Designing a minibinder against a DUF309 domain-containing protein

The target is a DUF309 domain-containing protein from Paenibacillus.

Target sequence: MKYPNAYIEYLIQFHATRDYFECHELLEEYWKEQPQDPLSELWVACIQIAVAQYHERRRNYRGAQLMYQSALKKLAVHDSGQIGLEHERLAALLEARTAACKAEAEYVDLSLPIADQQLLAFCQQLAEARGLVWLQASSALAEDVIHRHARRDRSDVIAARAAALAQRQQAAENGKG

Starting binder: RRRRRRRRRERREEARRLMRRFFYFLFNIDEFFSDGDDGDDFLPFLDRLFRRYKRLVRELARE

The predicted pose of the binder on its target:
């Protein structure tokens, strides 16, 4: 298969387990190790789509809207046909979810439009072999999957934010010129 | 030679920092805003982090 294993796993998790945090972990790890990949921005767009779905499902409509918009910006410049997706339909789906988030409409699971039939068949076969349900509905998930990582330790993150704020305050005081 | 090696290490470290901040804020969007903020600055902020990351990656590839 001509696609990275991390992308295949991303597609399975996205459609079969609906574990959007795992989707992000899979592609982020691949992306970090492949900084020269010409498809780099498309991988980040995929990560952002999963993160948008994560936020929307948790009713963070502002966060979801911003993530869909950021992914759409990358799709405007990079053809997702290069990663086996139907580009125009993908963009239309994200635009619809963006509008839905502005209206605070009910969350809908996305089905990414996989145009490469060999890729789709391979993902479906792997999901089935693992006992997973392709296009699993989020409504069937346990709450701990939906809210996974909400209880993550944030102490180092809080410290980094405080340091960034202090640096902005110091720069503002010094940089009057 | 030593000056060039130090510059490469510094660029790699900065790229890692930018990447960590980028992915941090993807999941912690609300922490970027403290109150009634409509989010006008968030997308430019993310774009700035990502553009700087891409610039550092291009520079590392040239060397």

All structures and outcomes here are computed predictions, not assay measurements.

1. How do F27S, F42Y and K54H affect the starting binder? Result: It ranks far worse, so the start remains the current lead. No reliable bound structure emerges. Binder Phe27 originally rests against target Phe21, His24, Val51 and Tyr54, Phe42 against target Leu66 and Met67, and Lys54 pairs with target Glu41. Making hydrophobic contacts more polar while removing a salt bridge is plausibly costly.

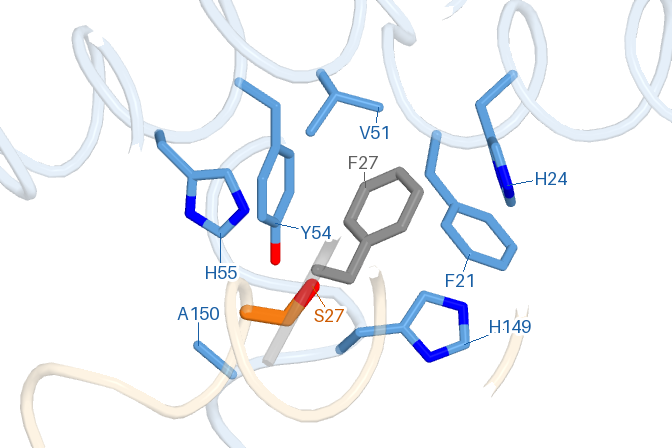
F27S near target Phe21, His24, Val51 and Tyr54, with the old side chain gray, the new one orange and target residues blue. Dashes in these pictures mark polar contacts in a single prediction; a bond that most other predictions lack is treated as absent in the text.

2. What follows from R21Y, F23Q, D30T and L43M? Result: The design ranks worse and is dropped. Binder Gln23 hydrogen-bonds to target Glu28 but loses phenylalanine's packing against target Trp31 and Ile47, probably a poor exchange. Binder Tyr21 reaches target Ala160 and Ala163, Thr30 and Met43 keep their predecessors' partners, and the binder shifts position.

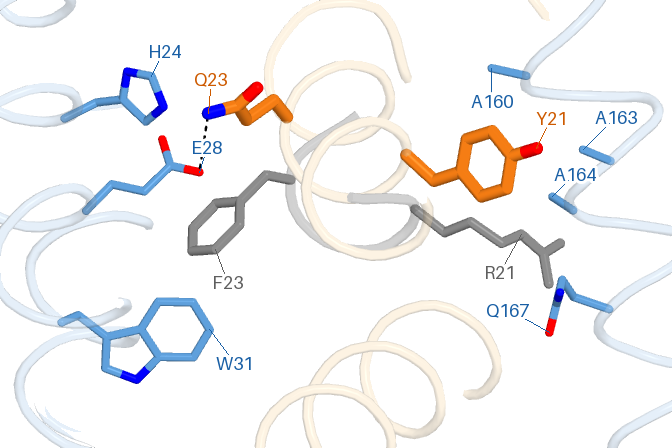
F23Q and R21Y with target Glu28, Trp31, Ala160 and Ala163.

3. What do L26M and F27L do together? Result: The pair ranks better and becomes the current lead. In the binder's first helix, Met26 keeps target Val51, Met67 and a backbone hydrogen bond to His55, while adding Gln48. Binder Leu27 retains phenylalanine's partners, suggesting that this site needs no aromatic ring.

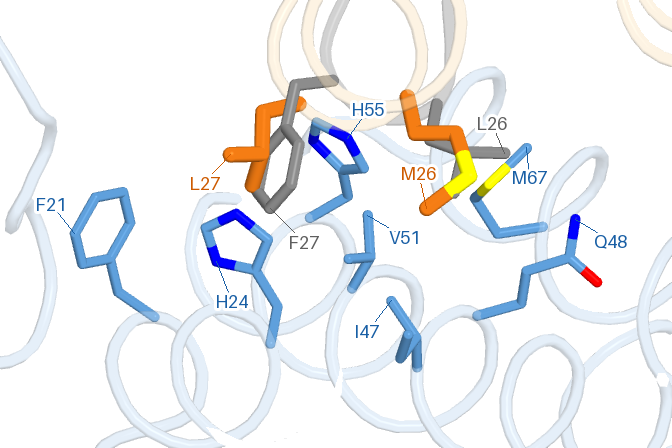
F27L and L26M with target Phe21, His24, Gln48, Val51 and Met67.

4. How does the second helix take D41Q, F42L and L43F? Result: This variant ranks far worse and is discarded. Binder Gln41 forfeits the salt bridge to target Arg168, Leu42 trades target Met67 for Arg168, and Phe43 leaves target Leu66 for Ser70 and Lys73. Poorer coverage of the hydrophobic Leu66 and Met67 patch may be responsible.

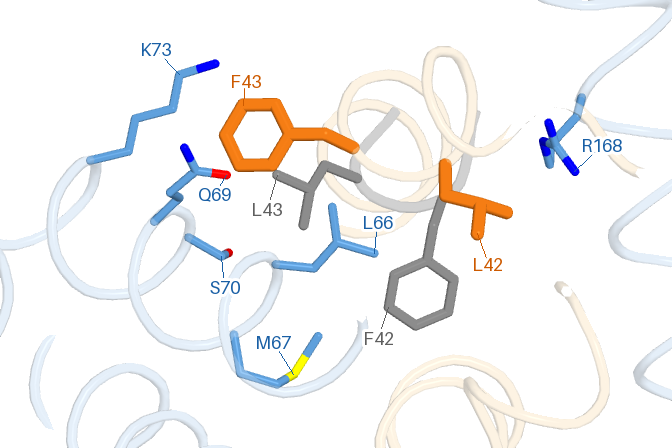
L43F and F42L with target Leu66, Met67, Ser70, Lys73 and Arg168.

5. What happens with R5E and A15L? Result: The design ranks worse, and neither substitution is kept. Both binder positions start without a steady target contact, and only Leu15 finds one, at target Pro35. Elsewhere, binder Met26 loses target Val51 and Ile29 loses target Met67, but the contacts give no clear cause.

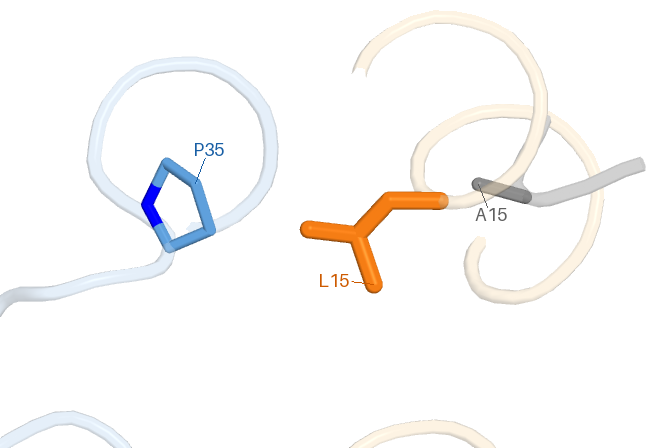
A15L beside target Pro35.

6. Where do F22L, Y24V, F33Y and F42M leave the design? Result: It ranks far worse, so the current lead stays. Binder Leu22 loses target Val44, and Met42 loses target Met67. Binder Tyr33 gives up target Leu66 and hydrogen-bonds to the Gly63 backbone, while Val24 adds target Asp156 and Ala160. Thinner hydrophobic packing is a possible explanation.

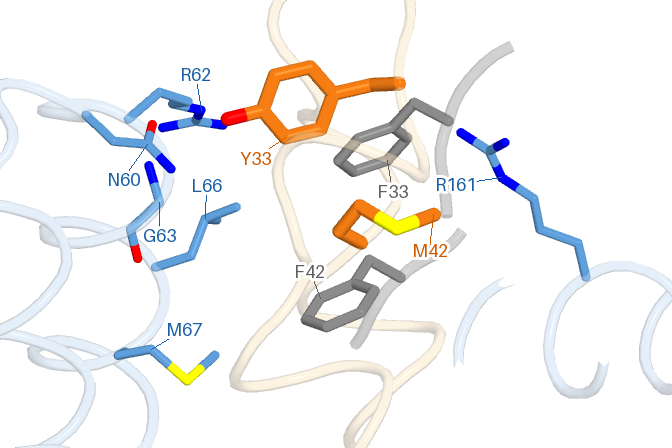
F33Y and F42M with target Arg62, Gly63, Leu66 and Met67.

7. What is the effect of R21V, F23Y, E31W and F32Q? Result: The combination ranks far worse and is set aside. Its placement on the target is uncertain. In the current lead, binder Glu31 pairs with target Arg154, a salt bridge tryptophan cannot make, and Phe23 meets target Trp31 and Ile47, where a hydroxyl may fit poorly. Binder Arg21 and Phe32 have lesser contacts, and no single cause can be isolated.

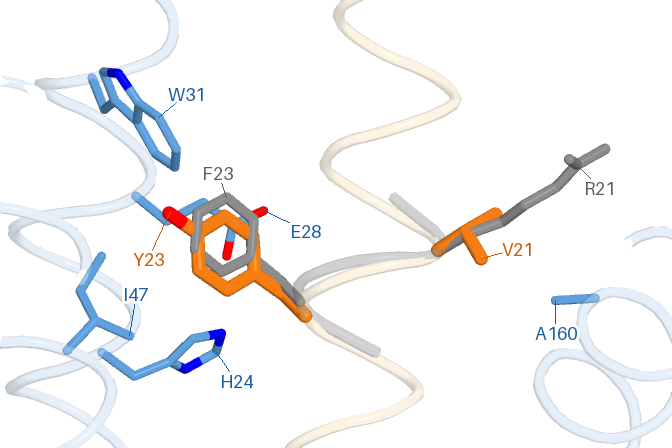
F23Y and R21V with target Glu28, Trp31, Ile47 and Ala160.

8. How do R21S and N28L fare? Result: They rank far worse and are rejected. The model finds no dependable binding arrangement. Leucine cannot reproduce the side-chain hydrogen bonding of binder Asn28, which bonds from the loop to target His149. That may matter, although replacing binder Arg21, which lies against target Ala160, could also contribute.

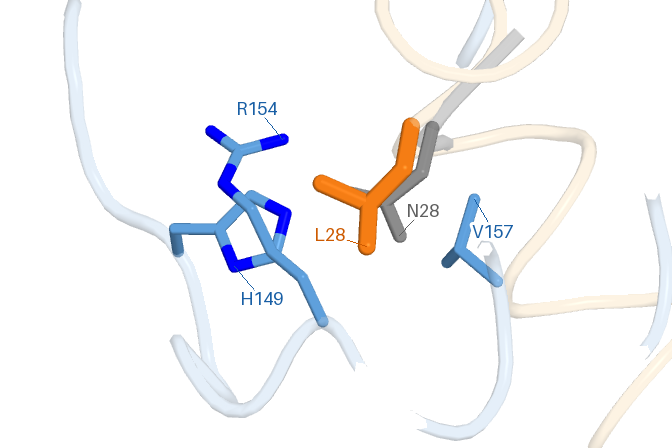
N28L with target His149, Arg154 and Val157.

9. What comes of M26F and L27M? Result: The design ranks about the same, leaving the current lead in place. Binder Phe26 extends to target Val44 and Ile47, and Met27 keeps leucine's partners. Meanwhile, binder Phe50 loses target Val44 and Ile29 loses target His55, so the gains may be offset.

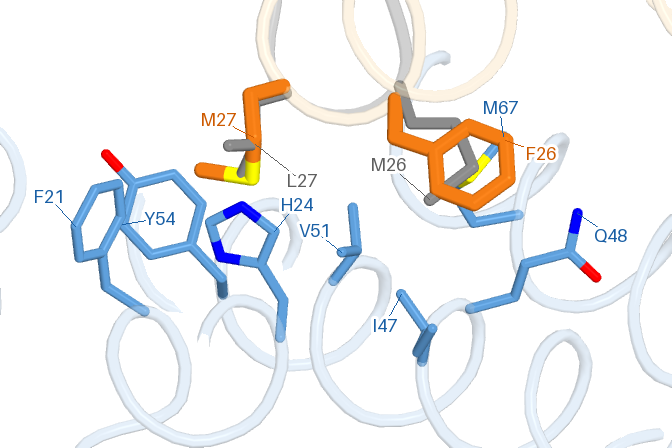
M26F and L27M with target Phe21, His24, Ile47, Val51 and Met67.

10. What do M19Q, R20D, R21A and F23M bring? Result: This set ranks better, and all four carry forward. Binder Gln19 stays on target Trp31 and adds a hydrogen bond to the Lys32 backbone. Reversing the charge at binder position 20 moves its salt bridge from target Asp156 to Lys32. Binder Ala21 leaves target Ala160, while Met23 preserves packing on target Glu28, Trp31 and Ile47. Polar links to Lys32 beside intact hydrophobic packing may explain the gain.

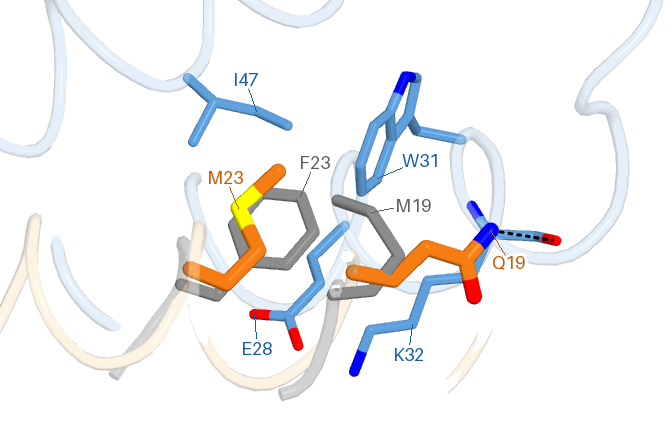
F23M and M19Q with target Glu28, Trp31, Lys32 and Ile47.

11. How does the binder respond to L43E and V57L? Result: It ranks worse, and the current lead stands. Binder Glu43 exchanges packing on target Leu66 for a salt bridge to Lys73. Binder Leu57 keeps target Pro35 but loses the backbone hydrogen bond to Gln36, and Asp20 approaches the like-charged target Asp156. The new salt bridge apparently fails to compensate.

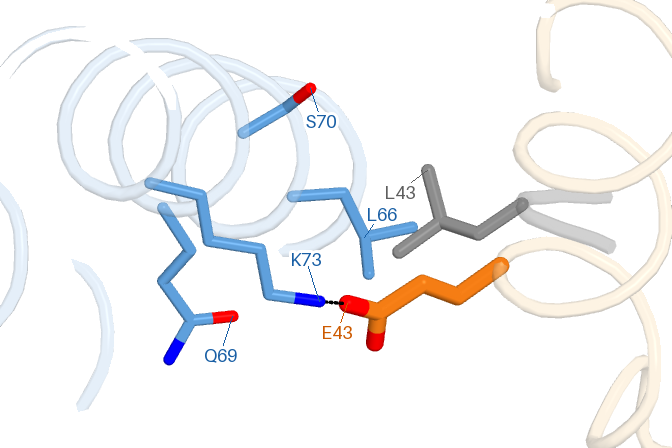
L43E with target Leu66, Gln69, Ser70 and Lys73.

12. What about F22L with F33Q? Result: The ranking is essentially unchanged, and neither is adopted. Binder Leu22 leaves target Val44 and only grazes Trp31, while Gln33 brushes target Arg62, which phenylalanine packs against. Both rings seem dispensable here, suggesting that F22L alone does not explain round 6.

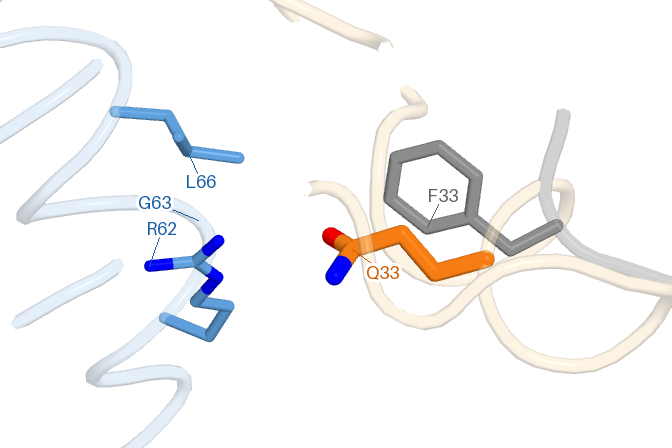
F33Q with target Arg62, Gly63 and Leu66.

13. What difference do L27M, D40T and R48E make? Result: The design ranks level with the current lead, which is retained. Binder Met27 adds target His24 to leucine's contacts, Glu48 loses arginine's contact with target Ala171, and position 40 has no steady partner before or after. As in round 9, methionine appears acceptable at binder position 27.

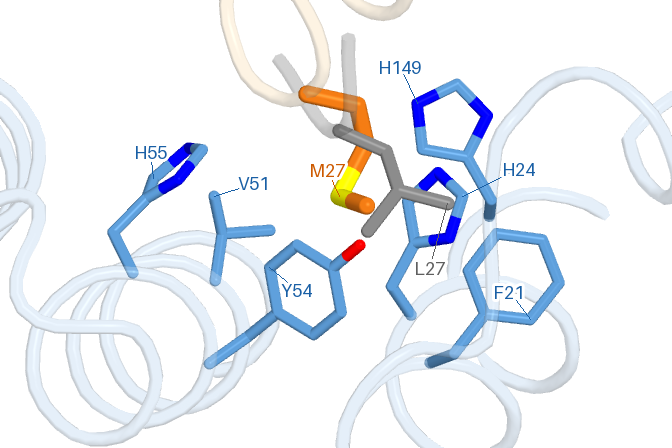
L27M with target Phe21, His24, Val51 and Tyr54.

14. How do F25M, L27V and D38G change things? Result: The design ranks better and takes over as the current lead. Binder Met25 moves from target Ala160 and Arg161 to Ala164. Binder Val27 keeps target Phe21 and gains His24, losing Val51 and Tyr54. In the binder's loop, Gly38 forms a backbone hydrogen bond to target Arg62, which aspartate only skims. Smaller side chains may let the binder settle differently, as its Leu18 now reaches target Gln167.

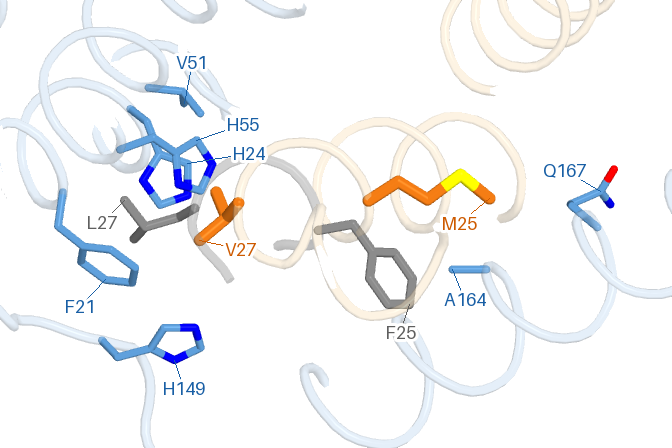
L27V and F25M with target Phe21, His24, Val51 and Ala164.

15. What happens under S34P, D41A and F45W? Result: The ranking holds about steady, so the current lead remains. Binder Pro34 and Ala41 lose a hydrogen bond and a salt bridge, respectively, to target Arg168, while Trp45 keeps phenylalanine's packing on target Gln167, Arg168 and Ala171. Those polar links may contribute little, unless the larger ring compensates.

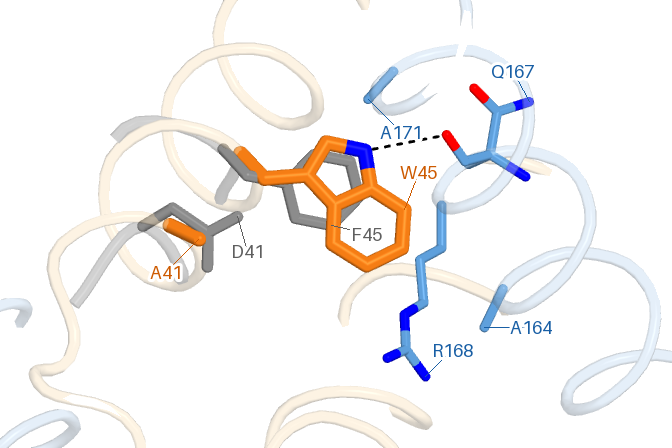
F45W and D41A with target Gln167, Arg168 and Ala171.

16. What follows from V27L, G38D and Y53S? Result: The variant ranks worse and is not kept. Binder Leu27 trades target His24 for Tyr54, and Asp38 retains the backbone bond to target Arg62, so that bond does not require glycine. Binder Ser53 loses tyrosine's packing on target Trp31, and Gln19 and Val57 lose their hydrogen bonds. Uncovering Trp31 may hurt, but two substitutions from round 14 are also undone.

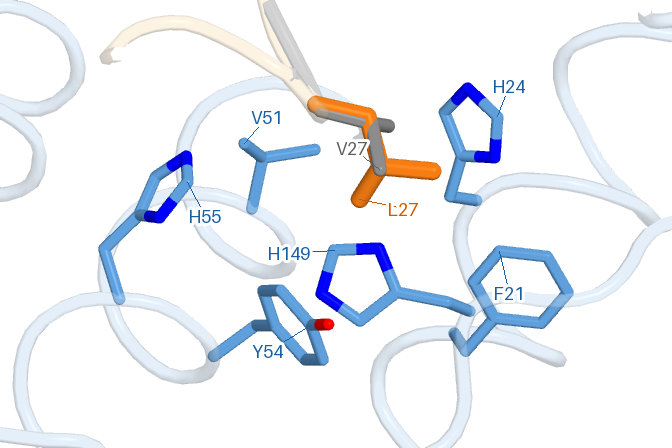
V27L with target Phe21, His24, Val51 and Tyr54.

The best design overall comes from round 14. It ranks far better than the start, has a confidently predicted interface, and carries M19Q, R20D, R21A, F23M, F25M, L26M, F27V and D38G.

Final binder: RRRRRRRRRERREEARRLQDAFMYMMVNIDEFFSDGDGGDDFLPFLDRLFRRYKRLVRELARE

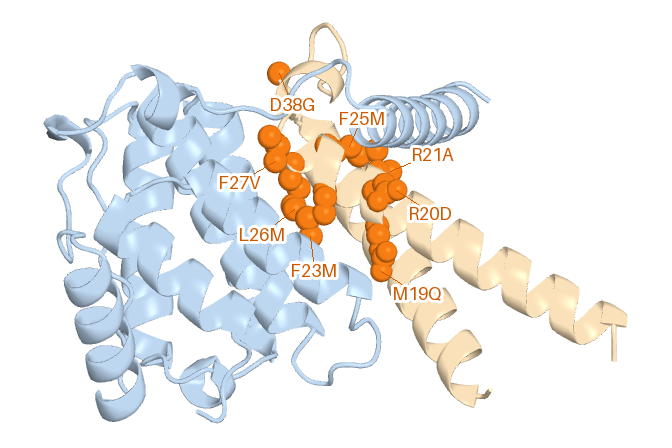
The final complex, with the target pale blue, the binder pale orange and side chains that differ from the start as orange spheres.

Because substitutions come in groups, lessons about single positions are inferences. The predictions favor hydrophobic, not necessarily aromatic, side chains along the binder's first helix: methionine at 23 against target Trp31 and Ile47, methionine or phenylalanine at 26 against target Met67, and valine, leucine or methionine at 27 against target Phe21. On the second helix, they favor keeping Phe42 and Leu43 on target Leu66, and Tyr53 on target Trp31.

Around that packing, the predictions favor polar partners: binder Gln19 and Asp20 for target Lys32, Asn28 for target His149, and Glu31 for nearby target arginines. Binder positions 22, 33, 34 and 41 appear more forgiving. The changes to avoid are polar replacements at binder positions 23, 27, 43 and 53, hydrophobic ones at 28 and 31, and replacing Phe42, since each appears only in designs that rank worse.